Biochemist: How does a binder cover a surface where greasy side chains lie among acids and arginines, without stripping water from charges it cannot pair? The target is a polymerase beta nucleotidyltransferase domain-containing protein from Candidatus Roizmanbacteria.

Target sequence: MIKTSISSVDMSCITNILGKYLDEKRHNAFIFGSVARKNMGRSSDIDIGIEGEALSPQTYFAIKNDFEESNLPYTIDVVQFSRVDERFKKIAKKDIIPLPVSQ

Starting minibinder, 92 residues: QKLKELADKFKKSFEKFEDSDDEFGQRKFRSLFAEFQYFVRENREEFESIASDSSADNYRAFYIISKDTSGKSRKELEELRESVIKAVLRAD

In silico complex, binder last:
């Protein structure tokens, strides 16, 4: 399997989890990295970027825990772009898939 | 107790981090390290007290992490992080 299509059910799960902690007025979320229009290997890793107001360490790990407790068939990495340098942002943002954070 | 719980979560997150030589893997490590720096800064007084009671090396590691780690290699950052996390997890 080479195509990186995420099912609508899995996409809803991702956005529902993010919506518990993020606010569309203060945050922007997106998928980046290998999944954003790239071919995937055996198990798929999804890198989620969050921009805007910084999250506390407690909230950061709450989001990660919710993803780990979900039934998603992916390993989810969460990266706060407020805590990364401009080179990281440049590399990561070459290809992104926007994620709506409020529903 | 909350400090130890978060420190342990960081330790486990770093242990699960794959050793990747590519530029993207290196930058993902530094983003997780930046999250750890924020954690240390948000709890500066507690970390400083713990590190001061631990050892001079642990206090130095705390001080560097709390201020500026630019120019440090990944190995140096790992050593600094380990020193600070060990001090927190071993505190009573």
């Amino acid at each position: 399997m080479i195509k990186t299509s995420i099912s609508s059910v899995d996409m809803s799960c991702i956005t529902n989890i993010l919506g518990k902690y993020l606010d569309e007025k203060r945050h922007n979320a997106f998928i980046f990295g290998s999944v954003a229009r790239k071919n995937m290997g055996r198990s798929s890793d999804i890198d989620i970027g969050i921009e805007g107001e910084a999250l506390s360490p407690q909230t950061y790990f709450a989001i990660k825990n919710d993803f780990e407790e979900s039934n998603l068939p992916y390993t989810i990495d969460v990266v706060q772009f407020s805590r990364v340098d401009e080179r990281f942002k440049k590399i990561a943002k070459k290809d992104i898939i926007p994620l709506p954070v409020s529903q | 107790q909350k400090l130890k719980e978060l420190a342990d979560k960081f330790k486990k997150s770093f242990e699960k981090f794959e050793d990747s030589d590519d530029e993207f893997g290196q930058r993902k490590f530094r983003s997780l390290f930046a999250e750890f720096q924020y954690f240390v800064r948000e709890n500066r007084e507690e970390f400083e007290s713990i590190a001061s009671d631990s050892s001079a090396d642990n206090y130095r590691a705390f001080y560097i992490i709390s201020k500026d780690t630019s120019g440090k290699s990944r190995k140096e950052l790992e050593e600094l992080r380990e020193s600070v996390i060990k001090a927190v997890l071993r505190a009573d």

Structural biologist: The binder meets that surface with its first two helices and the loop between them. The structures and outcomes we discuss are computed predictions, plausible but unconfirmed by measurement.

Biochemist: Where does the first trial, with the binder edits Phe24Met and Glu35Leu, stand relative to the start?

Structural biologist: About level in predicted binding, so the start stays. In the loop, Met24 keeps target Phe32 but loses the ring's contacts with Gly33, Ile91 and Ala92. On helix 2, Leu35 gives up a hydrogen bond to target Gln80 and a salt bridge to Arg83, while gaining packing against Pro57. Gains and losses may cancel.

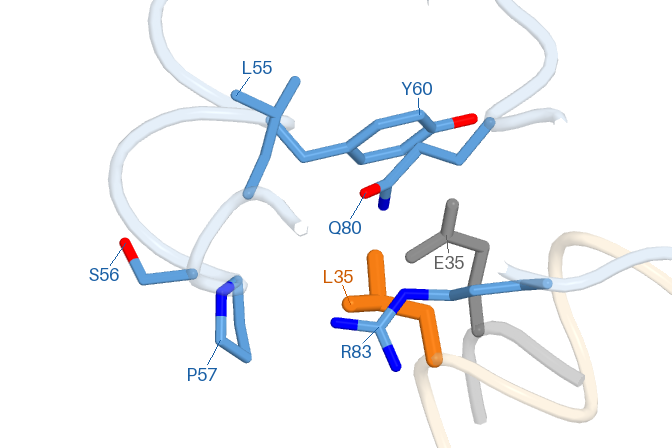
Glu35Leu near target Pro57, Tyr60, Gln80 and Arg83, with the old side chain gray, the new one orange and target residues blue. Here and below, any dashes link polar atoms that lie close in one sampled model; the description keeps to bonds found in a majority of the models.

Biochemist: Your verdict on Leu32Gln: tighter, looser or the same?

Structural biologist: Much looser, by prediction. Leu32, on helix 2, only grazes target Tyr60, yet the variant has no reliable placement. So slight a contact doesn't explain the loss.

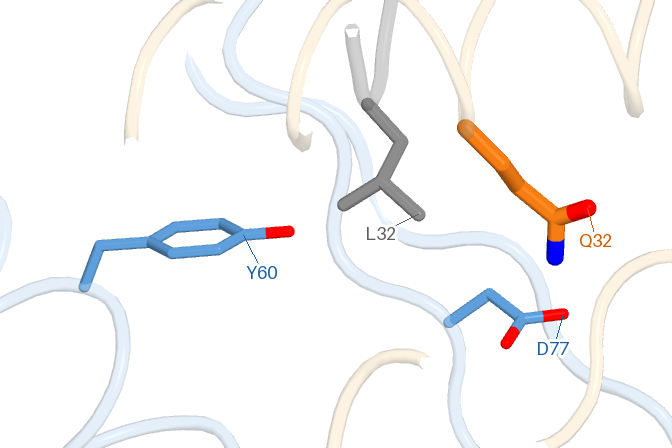
Leu32Gln beside target Tyr60 and Asp77.

Biochemist: Does Tyr38Lys weaken or strengthen binding?

Structural biologist: It greatly weakens predicted binding. Tyr38, on helix 2, rests against target Pro57 and Arg83, and with lysine no convincing complex emerges. A positive charge beside that arginine is probably unwelcome.

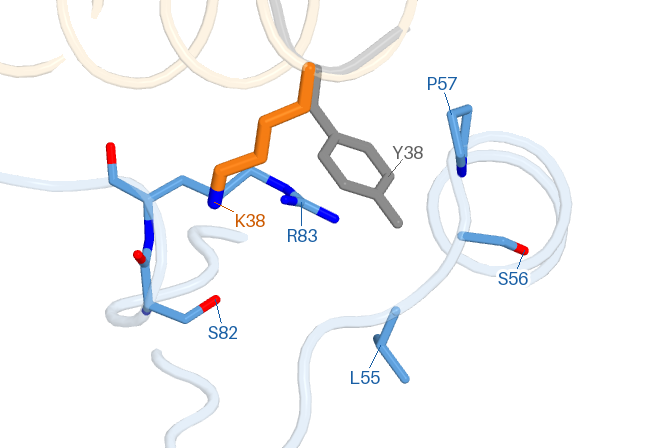
Tyr38Lys laid onto the earlier pose, near target Pro57 and Arg83.

Biochemist: Is Phe10Ser likely to reinforce the interaction?

Structural biologist: No, it is expected to undermine it badly. Phe10, on helix 1, lies against target Phe61. Small, polar serine presumably cannot replace that hydrophobic contact, and the binder's position becomes uncertain.

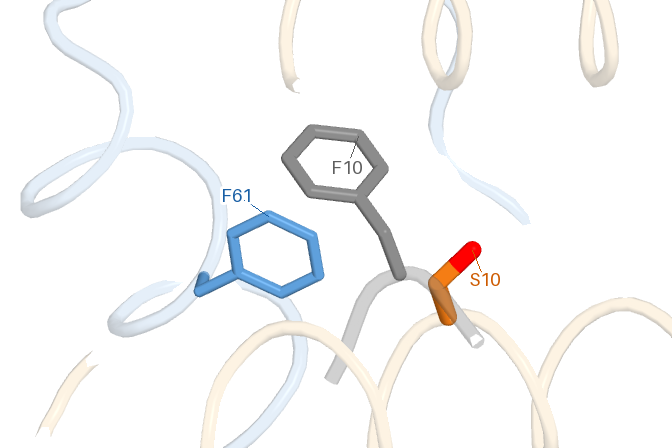
Phe10Ser beside target Phe61.

Biochemist: Do Lys9Val and Phe24Tyr together weaken or strengthen the association?

Structural biologist: They weaken it sharply in the model, leaving no trustworthy arrangement. Lys9, on helix 1, normally leans on target Phe61, while Tyr24 would bring a hydroxyl into the nonpolar patch around target Phe32 and Ile91. Either edit could be responsible.

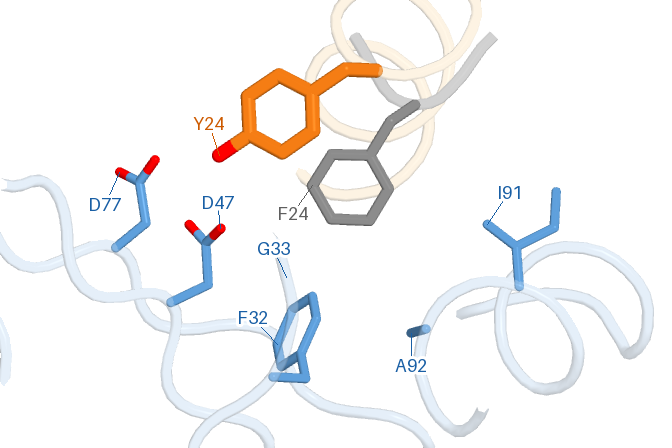
Phe24Tyr laid onto the earlier pose, among target Phe32, Gly33, Ile91 and Ala92.

Biochemist: Where does Ser31Ala stand against the starting design?

Structural biologist: Ahead in predicted binding, making it the best design so far. Both side chains merely brush target Val79 and Val84 from helix 2. The contacts show no cause, though shedding a hydroxyl may suit those hydrophobic neighbors.

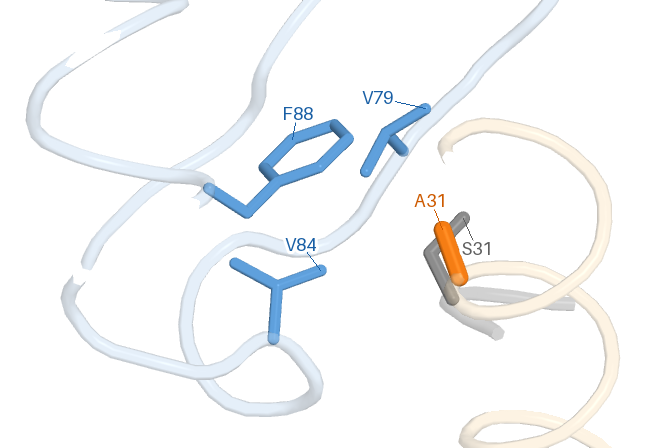
Ser31Ala near target Val79, Val84 and Phe88.

Biochemist: And Lys2Arg with Ala31Ser: tighter, looser or the same?

Structural biologist: Looser, as modelled, so Ala31 stays. On helix 1, Arg2 loses lysine's faint contact with target Gln58, while Ser31 settles against target Val79. The previous trial points to serine as a cost, but arginine may contribute.

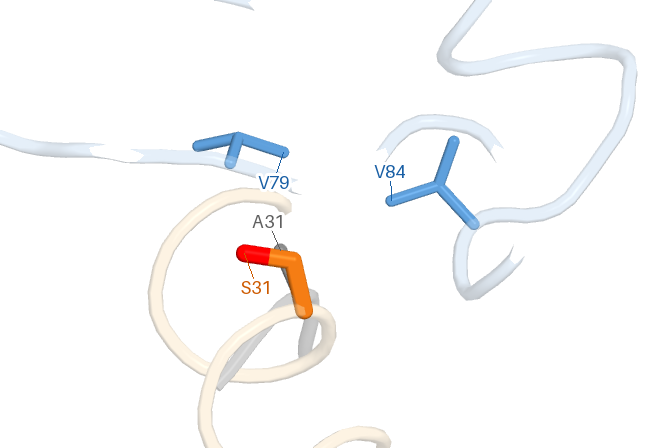
Ala31Ser beside target Val79 and Val84.

Biochemist: Does Glu35Leu alone weaken or strengthen the Ala31 design's binding?

Structural biologist: It is predicted to weaken it severely. Leucine cannot make glutamate's polar bonds to target Gln80 and Arg83, and no dependable complex results. The contacts don't explain why the first trial tolerates this edit.

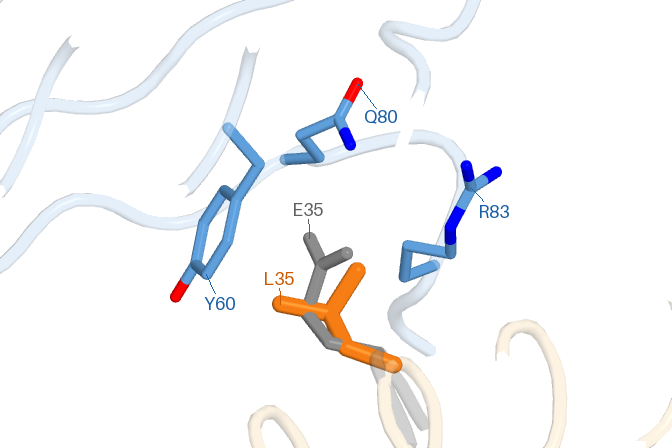
Glu35Leu laid onto the earlier pose, near target Tyr60, Gln80 and Arg83.

Biochemist: Is Glu35Leu with Tyr38Glu likely to reinforce the interaction?

Structural biologist: Yes, reinforcement is predicted, and both edits carry forward. Leu35 nestles against target Pro57, Tyr60 and Arg83, while Glu38 replaces tyrosine's packing with a salt bridge to that arginine. Only Glu38 distinguishes this from the previous trial, so relocating the acid seems to make leucine affordable here.

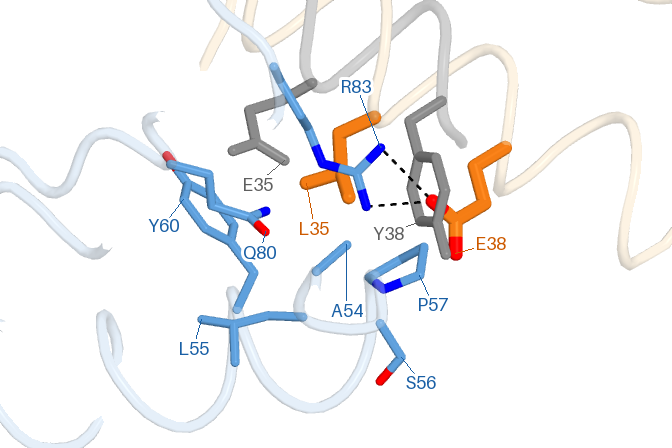
Glu35Leu and Tyr38Glu near target Pro57, Tyr60, Gln80 and Arg83.

Biochemist: Does Lys28Ile weaken or strengthen the association?

Structural biologist: It greatly weakens the computed association. Lys28, on helix 2, forms salt bridges with target Asp47 and Asp77 and touches Val79. With isoleucine the binder has no clear placement, probably because both acids lose their partner.

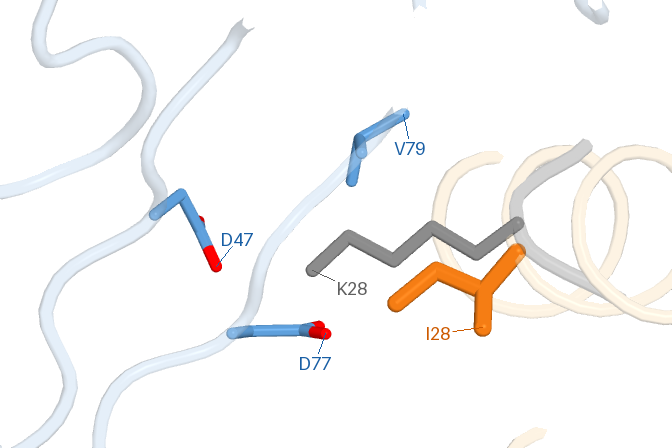
Lys28Ile laid onto the earlier pose, near target Asp47, Asp77 and Val79.

Biochemist: Where does Arg27Leu stand relative to the best design so far?

Structural biologist: Far ahead in predicted binding, and it is kept. Arg27, on helix 2, pairs with target Asp85 and touches Phe88, but sits near the like-charged Arg87. Leu27 instead fits among target Phe32, Phe81, Phe88 and Lys89. Hydrophobic burial and relief from repulsion plausibly outweigh the lost salt bridge. Binder Gln26 and Arg30 also gain contact with target Phe88.

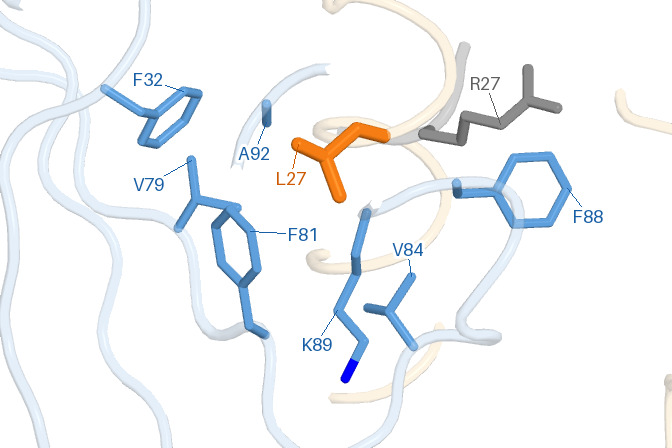
Arg27Leu among target Phe32, Phe81, Phe88 and Lys89.

Biochemist: What's the verdict on Ala34Leu with Leu35Glu?

Structural biologist: Much looser, the model says. On helix 2, Leu34 presses on target Arg83, which alanine only skims. Glu35 regains its bonds to target Gln80 and Arg83 but leaves Pro57. Binder Glu38 also loses its salt bridge, and Leu27 its contact with target Phe32. The blame cannot be assigned to either edit.

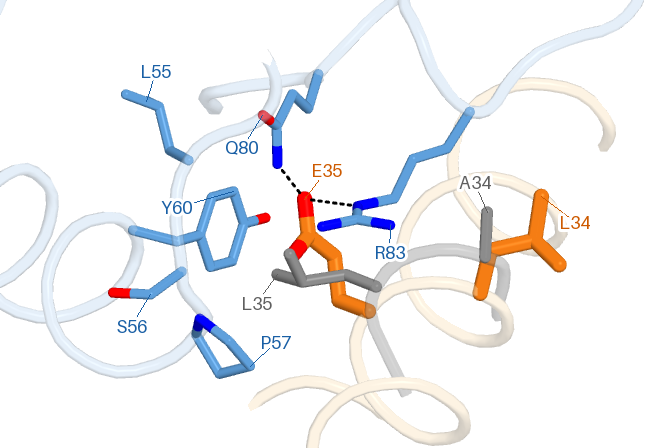
Ala34Leu and Leu35Glu near target Pro57, Tyr60, Gln80 and Arg83.

Biochemist: Do Leu27Met and Glu42Gly weaken or strengthen binding?

Structural biologist: They weaken predicted binding. Met27 retains the target's phenylalanines, exchanging target Lys89 for Val84 and Ala92. Gly42, on helix 2, loses glutamate's glancing contacts with target Ser56, Pro57 and Gln58. Methionine's flexibility or glycine's poor helix propensity could be the cost.

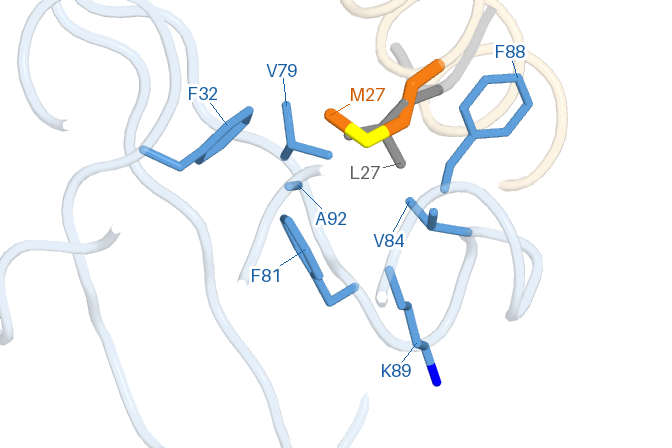
Leu27Met among target Phe32, Phe81, Val84, Phe88 and Ala92.

Biochemist: Is Phe10Asp likely to reinforce the interaction?

Structural biologist: No, it is predicted to undermine it heavily. Phe10 now covers target Pro57 and Phe61, whereas aspartate scarcely reaches the latter. As with serine, a small polar group seems ill suited to this greasy surface.

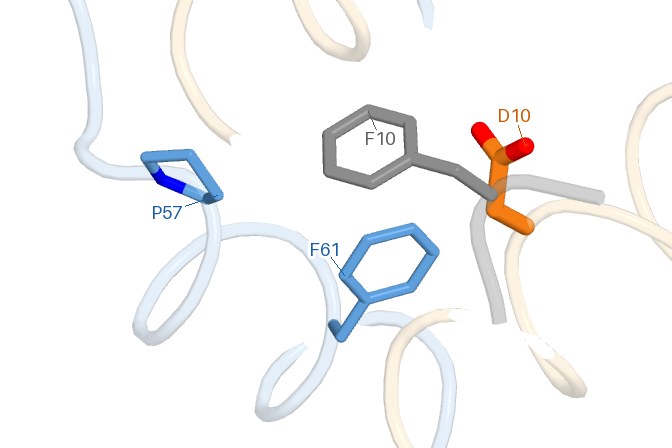
Phe10Asp beside target Pro57 and Phe61.

Biochemist: Does Phe39Leu weaken or strengthen the association?

Structural biologist: Neither appreciably, by prediction, so Phe39 stays. Both side chains meet target Pro57 from helix 2, suggesting that this contact needs no aromatic ring.

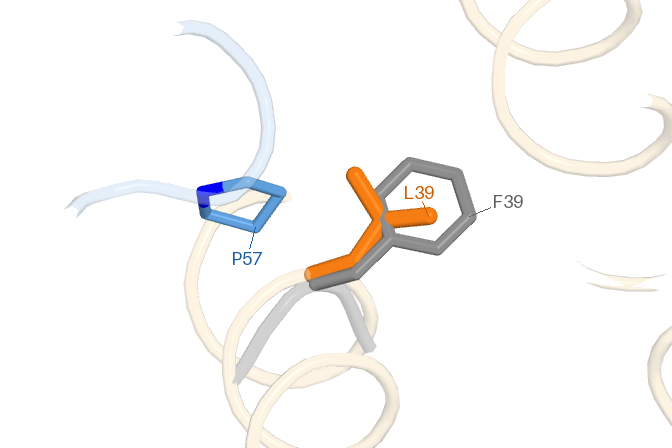
Phe39Leu beside target Pro57.

Biochemist: Where does Leu35Asp stand against the best design so far?

Structural biologist: Roughly level in modelled binding, so Leu35 remains. Aspartate trades packing against target Pro57 and Tyr60 for a hydrogen bond to Gln80 and a salt bridge to Arg83, while binder Glu38 loses its own bridge. The exchange appears to balance.

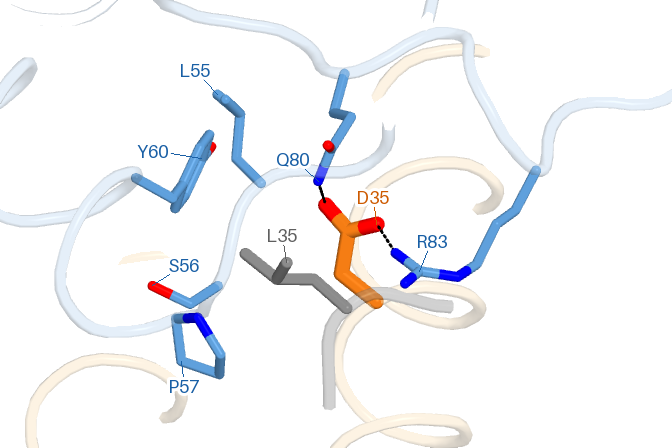
Leu35Asp near target Pro57, Tyr60, Gln80 and Arg83.

Biochemist: Which design is best overall?

Structural biologist: The one carrying Arg27Leu, Ser31Ala, Glu35Leu and Tyr38Glu, which is predicted to bind far better than the start.

Final sequence: QKLKELADKFKKSFEKFEDSDDEFGQLKFRALFALFQEFVRENREEFESIASDSSADNYRAFYIISKDTSGKSRKELEELRESVIKAVLRAD

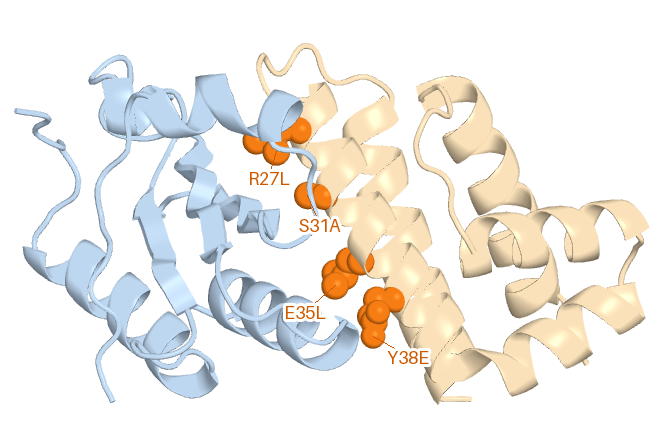
The whole final complex, with the target pale blue, the binder pale orange and side chains that differ from the start as orange spheres.

Biochemist: So what does this target want from a binder?

Structural biologist: The predictions favor hydrophobic side chains on its greasy patches: binder Leu27 among target Phe32, Phe81 and Phe88, and binder Phe10 over target Pro57 and Phe61. They also favor the binder's Ala31 and Leu32, despite their light contacts. Binder Phe24 covers target Phe32 and Ile91, though no trial isolates its contribution, and binder position 39 accepts phenylalanine or leucine.

For the charges, they favor binder Lys28 against target Asp47 and Asp77, and an acid within reach of target Arg83. With Glu38 in the binder, position 35 takes leucine or aspartate about equally well, so those positions are best considered together. The binder edits to avoid, on these predictions, are small polar residues at 10, isoleucine at 28, glutamine at 32, lysine at 38 and a return to arginine at 27.